Q: The target is an ArsR family transcriptional regulator from Methanosarcina, with this sequence: MKKYIFTAFAVGMMRSNLITILLSSEKRTNLLILLKEKPRTIEEINNELDTNSVAILPQLKKLKENGLVIQEKKIYKLSLLGKIIVRKMDSLVKAFRRLENDCK

The starting minibinder is: SLEEMAKALFEYFAEAKVSKSERKSVIEKMKQVLQKMQDQGITSQEEKIIIVIEALDVLKKMVKIVREIKKAEKKKKQ

A model of the two together, with the target as the first chain:
Amino acid sequence: MKKYIFTAFAVGMMRSNLITILLSSEKRTNLLILLKEKPRTIEEINNELDTNSVAILPQLKKLKENGLVIQEKKIYKLSLLGKIIVRKMDSLVKAFRRLENDCK
Amino acid sequence: SLEEMAKALFEYFAEAKVSKSERKSVIEKMKQVLQKMQDQGITSQEEKIIIVIEALDVLKKMVKIVREIKKAEKKKKQ
Repeated sequence: MKKYIFTAFAVGMMRSNLITILLSSEKRTNLLILLKEKPRTIEEINNELDTNSVAILPQLKKLKENGLVIQEKKIYKLSLLGKIIVRKMDSLVKAFRRLENDCK
Repeated sequence: SLEEMAKALFEYFAEAKVSKSERKSVIEKMKQVLQKMQDQGITSQEEKIIIVIEALDVLKKMVKIVREIKKAEKKKKQ
């Protein structure tokens, strides 16, 4: 049942690089959620996510290339559209959690 | 295919307490979004992001409909 909804979007979503970027990495998802709270330096990001620059800078570059993150000097923050996508993603995750609870 | 998937989803969504009009609207929006994602003429990064936002909205609406179906199934078993 959930499979049909995911299958429908999975087929179409595999053609969207942006969907893959949003949904294929817990690390990128956590980074986006972190930046939704406030703009941050690389040091703050490394501390909050218990990671390092070698691991996180490629993720930030990928998000910048896709228009979700902008960098002003040493500060990283969500773009306007990035804020909207993260809000929509959070709302969707909550809806799935409610559906899972309904099936129990 | 997209049409087969849309037909199957439309028939499944009839099990929910949602109007025929709402079911049709959600499925048509799903088809439009998936077609836009395949449209090679869309090159703007902003437009691509907007299409993904629309996709997330449609998916959330579909999850809500499935929740209604699951609630109705539970009531039948009680």

A: All structures and outcomes here are computed predictions, with no experimental confirmation.

Q: Quick sanity check on binder replacement L59F: predicted gain, loss, or wash?

A: A large loss. L59, in binder helix 3, sits against target F9, L92 and F96. With phenylalanine there, the binder cannot be placed reliably on the target. The site is hydrophobic, but a rigid ring may not fit where leucine does.

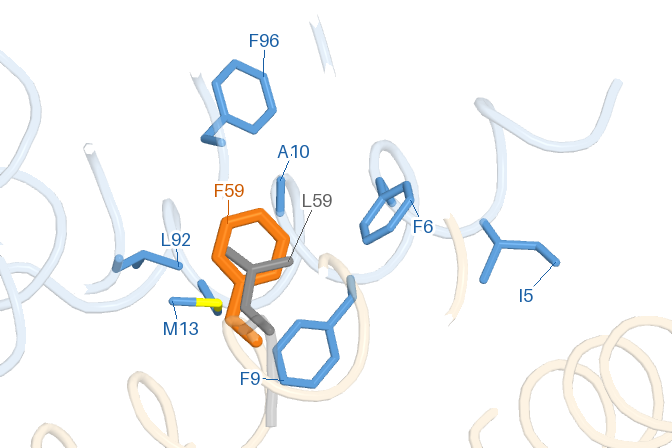
L59F near target F9, L92 and F96, with the old side chain gray, the new one orange and target residues blue. Only one of the repeated predictions is pictured each time, with dashes for its possible hydrogen bonds; the text follows the consensus of the predictions, so the two can differ.

Q: True or false: relative to the baseline, still the starting design, Y12L/M30F/I53V is predicted to favor binding.

A: False; it is predicted to disfavor binding strongly. In the baseline, Y12 in helix 1 grazes target M1, M30 in helix 2 meets target F9, and I53 in helix 3 lies against target I84, I85 and K88. The mutant has no dependable pose, so no single replacement can be blamed.

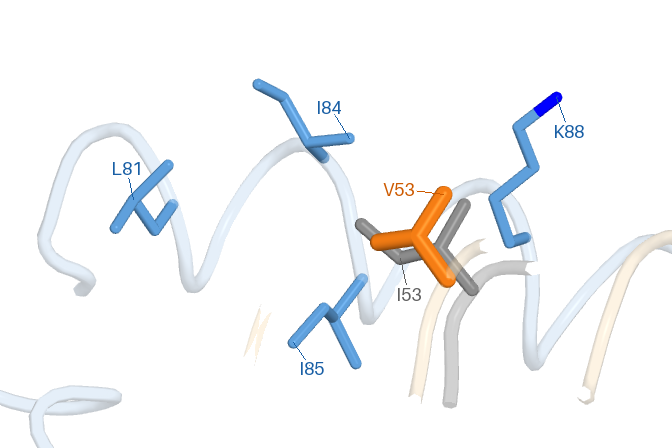
I53V beside target I84, I85 and K88.

Q: Is predicted binding preserved in the Q38G/Q45L/M62I mutant?

A: No, it's greatly reduced. Q38 in helix 2 only brushes target R15. In helix 3, Q45 hydrogen-bonds to the backbone of target N66, and M62 touches target F9. Leucine's side chain cannot make that hydrogen bond, and glycine can destabilize a helix, but without a trustworthy mutant pose these remain guesses.

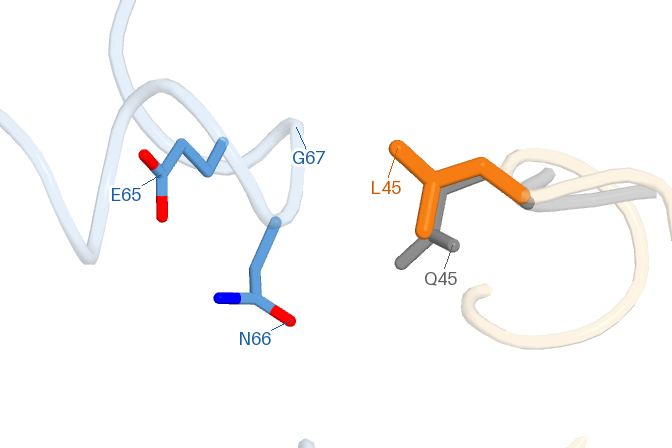
Q45L beside target E65, N66 and G67.

Q: What happens to modelled binding if we go with M5R?

A: It improves greatly, and this becomes the baseline. M5, in helix 1, hardly reaches target A8. In the mutant the binder shifts, and arginine rests on target F96 and forms a salt bridge with target E100, despite the positive target R97 nearby. Its long stem and charged tip plausibly suit this aromatic and acidic patch.

Binder L2 also gains target L23 and V93, and binder E3 gains target M14. Binder L59 and M62 leave target F9, and binder K60 stops packing against target S91. The benefit may come from the whole rearrangement.

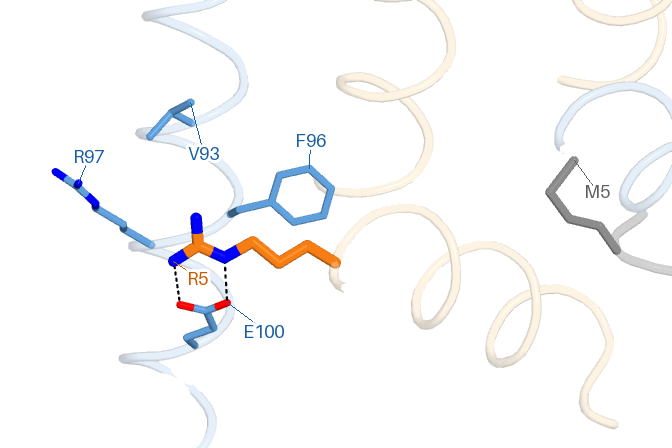
M5R near target F96, R97 and E100, with the old binder laid onto the new pose.

Q: Would V63A help or hurt the predicted interaction?

A: Hurt, badly. V63 in helix 3 nestles among target A95, F96 and L99, and alanine keeps only F96. Binder K60 regains its packing with target S91, while binder M62 loses target F6. Alanine is probably too small to fill this hydrophobic spot.

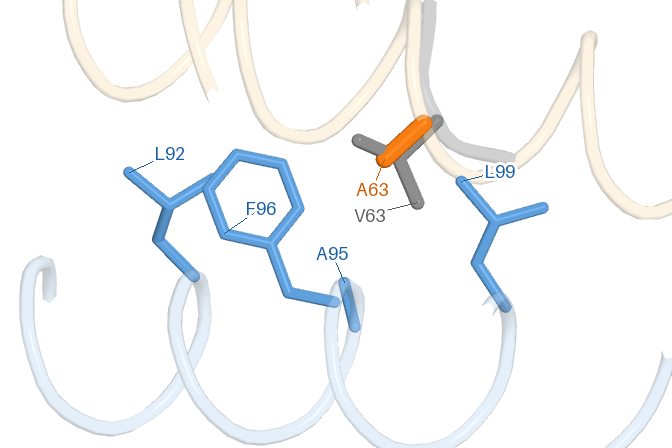
V63A among target A95, F96 and L99.

Q: Quick check on K70V: predicted gain, loss, or wash?

A: A wash, so the baseline keeps lysine. K70, late in helix 3, touches target C103, and valine touches target D102 instead. Trading one neighbor for another at this edge of the interface seems to matter little.

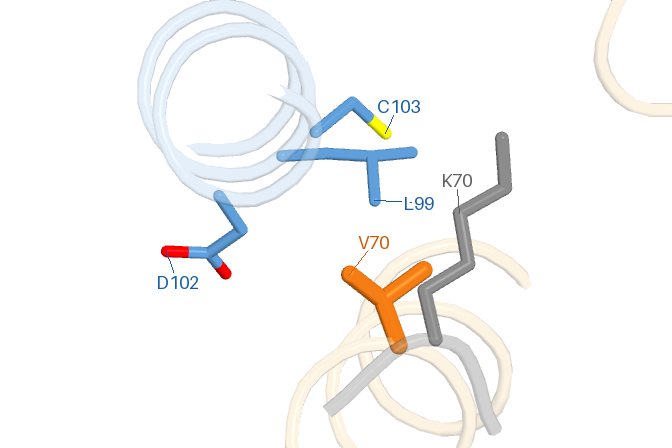
K70V near target L99, D102 and C103.

Q: True or false: relative to the baseline, I49V is expected to favor binding.

A: True, and it is carried forward. I49 in helix 3 contacts target L18, G67, L68, L81 and I85, while valine keeps just L81 and I85. Elsewhere, binder L2 gains a backbone hydrogen bond with target L23, binder M30 reaches target I5, and binder L56 reaches target M89, though binder I53 loses target I85. The smaller side chain may let the rest of the binder settle better.

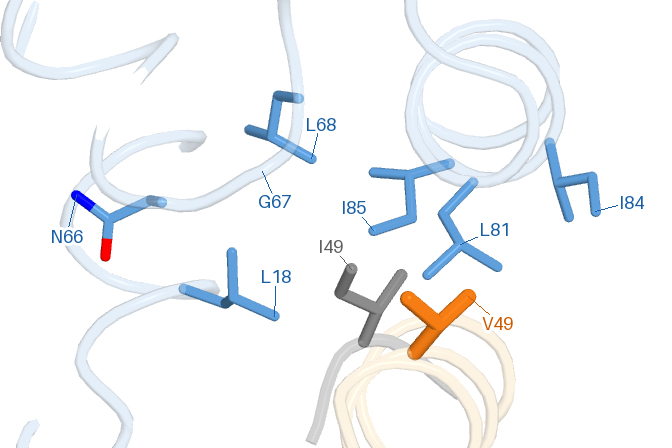
I49V among target L18, G67, L68, L81 and I85.

Q: Is modelled binding preserved in the F10I/M30Q/V52A mutant?

A: No, it's reduced. F10 in helix 1 covers target F6, F9, A10 and M13, and isoleucine keeps only F6 and A10. M30Q gives up target I5, and V52A in helix 3 holds target L18 but drops I19. Binder L2 loses its backbone hydrogen bond too. New contacts with target L92, M14 and F6 apparently don't make up for the thinner hydrophobic packing, though each replacement's share is unclear.

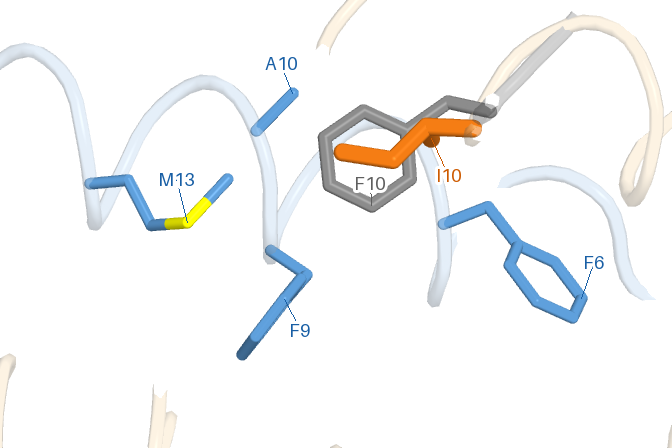
F10I against target F6, F9, A10 and M13.

Q: What happens to predicted binding with M37L?

A: Nothing really; it's roughly unchanged, and methionine stays. M37 in helix 2 lies over target G12 and M13, whereas leucine touches only M13. Binder R23 picks up target F6, and binder A55 picks up target M13. A similarly sized hydrophobic residue seems to serve about as well.

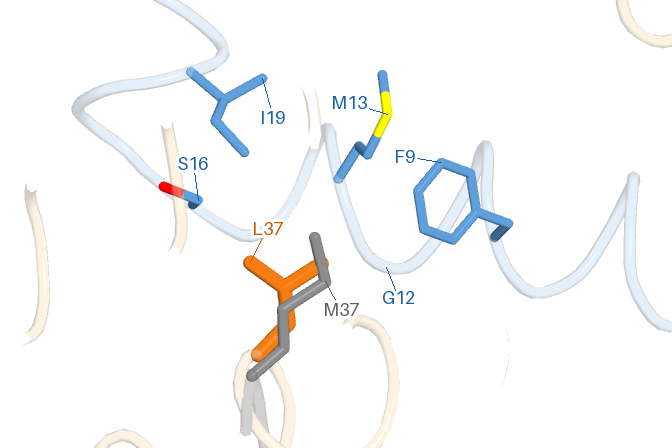
M37L near target F9, G12 and M13.

Q: Would M30Q alone help or hurt the modelled interaction?

A: Hurt. Methionine lies against target I5, F6 and F9, and glutamine loses I5, although binder R23 gains target F6. A polar amide is probably a poor match for this oily surface. It may also account for some of the loss in F10I/M30Q/V52A.

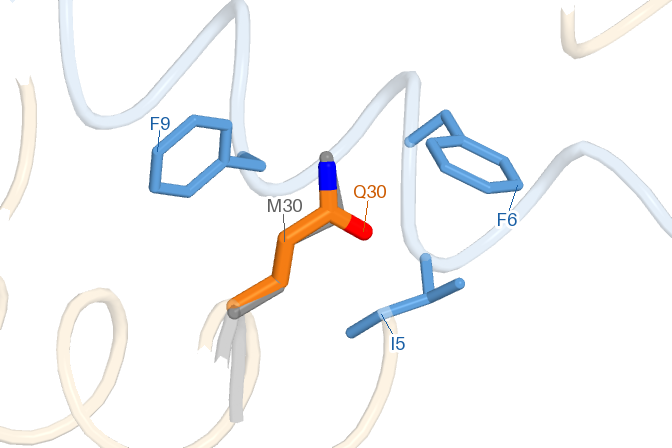
M30Q against target I5, F6 and F9.

Q: Sanity check on I53Y: predicted gain, loss, or wash?

A: A large loss. In the baseline, I53 sits against target I84 and K88, and the mutant yields no reliable complex. Tyrosine may be too bulky, but the earlier mutant containing the smaller I53V also fares poorly, albeit with other replacements, so size is only a tentative explanation.

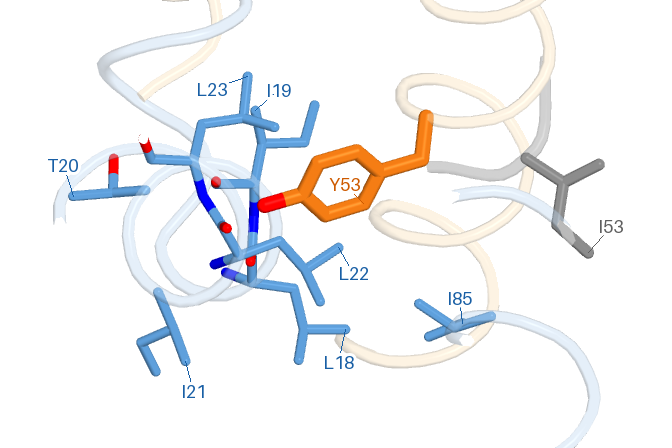
I53Y laid onto the earlier design's pose, near target L18, I19, L22, L23 and I85.

Q: True or false: R5W/M30Y/E46L is predicted to bind better than the baseline.

A: False; predicted binding is much weaker. Tryptophan keeps R5's contact with target F96 but cannot form the salt bridge to E100. M30Y keeps target F9 and trades I5 and F6 for M13. E46 in helix 3 touches target L81, while leucine there finds no steady partner. Binder helix 2 also reshuffles its contacts around target A8, F9 and G12. The missing salt bridge is a plausible cause, but it isn't isolated.

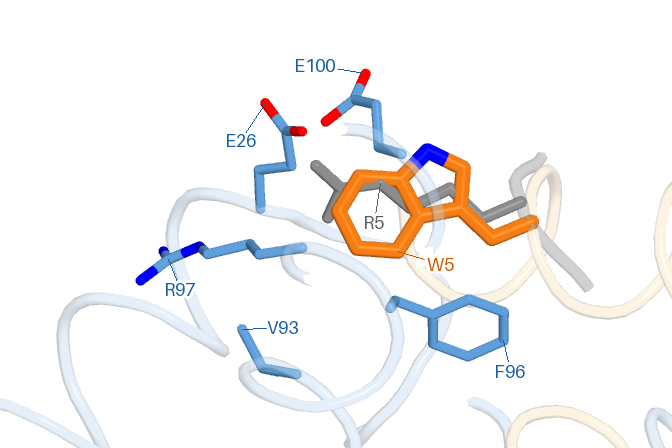
R5W near target F96, R97 and E100.

Q: Is computed binding preserved in the L56E mutant?

A: No, it's sharply reduced. L56 in helix 3 rests on target K88 and M89, and with glutamate no credible pose emerges. A nearby lysine might seem to invite an acid, but leucine probably uses its hydrocarbon stem, in a spot where burying a charge is costly.

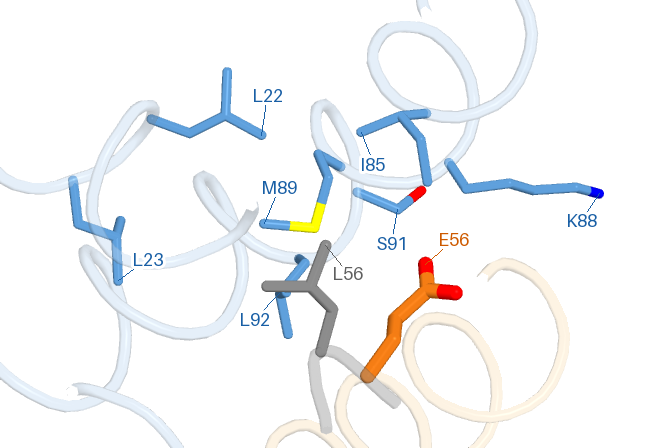
L56E among target L23, K88, M89 and L92.

Q: What happens to predicted binding if we go with L56W?

A: It gets much weaker. Leucine's fit against target K88 and M89 again gives way to an uncertain placement of the binder. Since both an acid and a large aromatic do poorly, the site likely needs leucine's size and shape as well as its hydrophobicity.

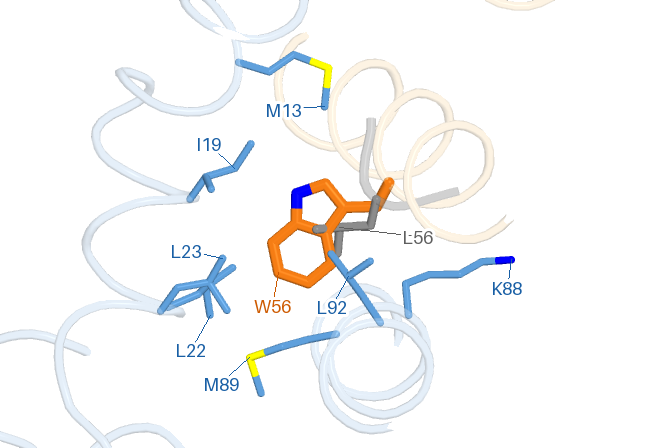
L56W among target L22, L23, K88, M89 and L92.

Q: Would V26M/V58F/V66I help or hurt the predicted interaction?

A: Hurt, by a lot. V26 in helix 2 skims target F6, and methionine makes no lasting contact. In helix 3, position 58 touches target F9 and position 66 touches target L99 both before and after. Binder M62 loses target F6, and binder R23 approaches the like-charged target K2. Crowding or repulsion may contribute, but these modest changes don't explain so large a drop.

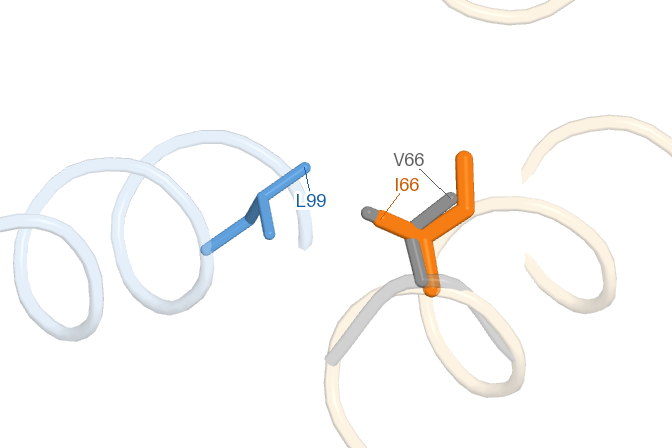
V66I beside target L99.

Q: Quick check on E3M/K7L/I51V: predicted gain, loss, or wash?

A: A gain, making this the baseline. E3 in helix 1 touches target M14, L23 and S24. Methionine trades S24 for target M13 and keeps the backbone hydrogen bond with L23. Binder K7 has no steady partner, while leucine just grazes target A10. Position 51, in helix 3, makes no stable contact either way. Binder S1 gains target S24, and binder L56 gains target L23. Methionine plausibly suits the nonpolar patch better than glutamate, but the credit can't be divided.

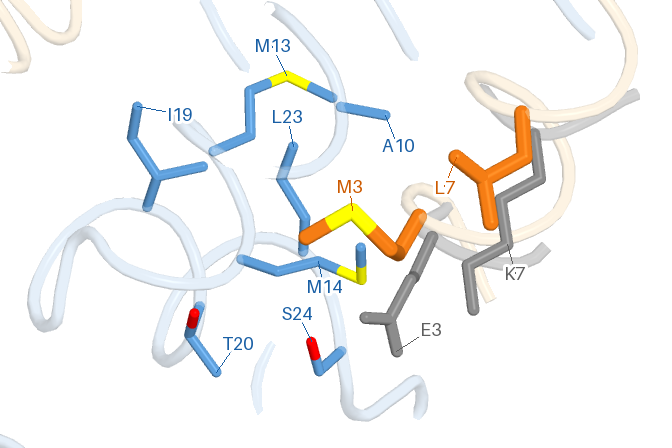
E3M and K7L near target A10, M13, M14, L23 and S24.

Q: Which design is best overall?

A: The one carrying E3M/M5R/K7L/I49V/I51V, which has a confidently modelled interface and is predicted to bind far better than the start: SLMERALALFEYFAEAKVSKSERKSVIEKMKQVLQKMQDQGITSQEEKVIVVIEALDVLKKMVKIVREIKKAEKKKKQ

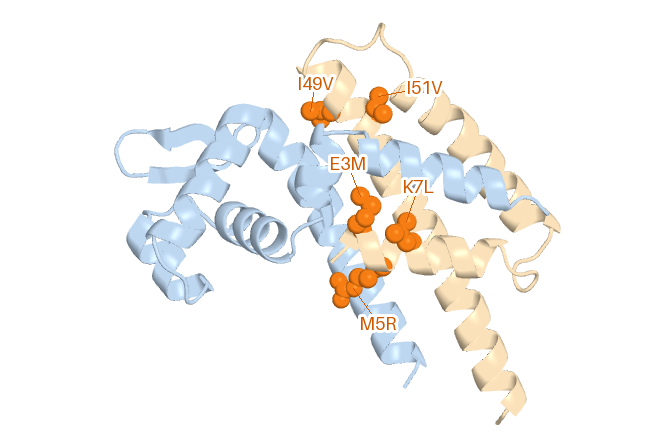
The final complex, with the target pale blue, the binder pale orange and side chains that differ from the start as orange spheres.

Q: What does this target want from a binder?

A: The predictions favor a closely fitted hydrophobic face with a few polar anchors. In binder helix 1, they favor L2 and M3 against target L23, arginine at 5 reaching target F96 and E100, and phenylalanine at 10 over target F6 and F9. In helix 2, they favor methionine at 30 on that same aromatic patch and accept methionine or leucine at 37.

Along helix 3, they favor medium aliphatic side chains: valine at 49 against target L81 and I85, isoleucine at 53 and leucine at 56 around target K88, leucine at 59 against target L92, and valine at 63 against target F96 and L99. The best design also keeps binder Q45's hydrogen bond to target N66 and salt bridges from binder D57 and R67 to target K88 and D102, respectively, though no mutant isolates them.

The predictions disfavor the aromatics tried at binder positions 53, 56 and 59, glutamate at 56, glutamine at 30 and alanine at 63. Fit seems to matter more than bulk, since trimming a side chain helps at 49 and hurts at 63.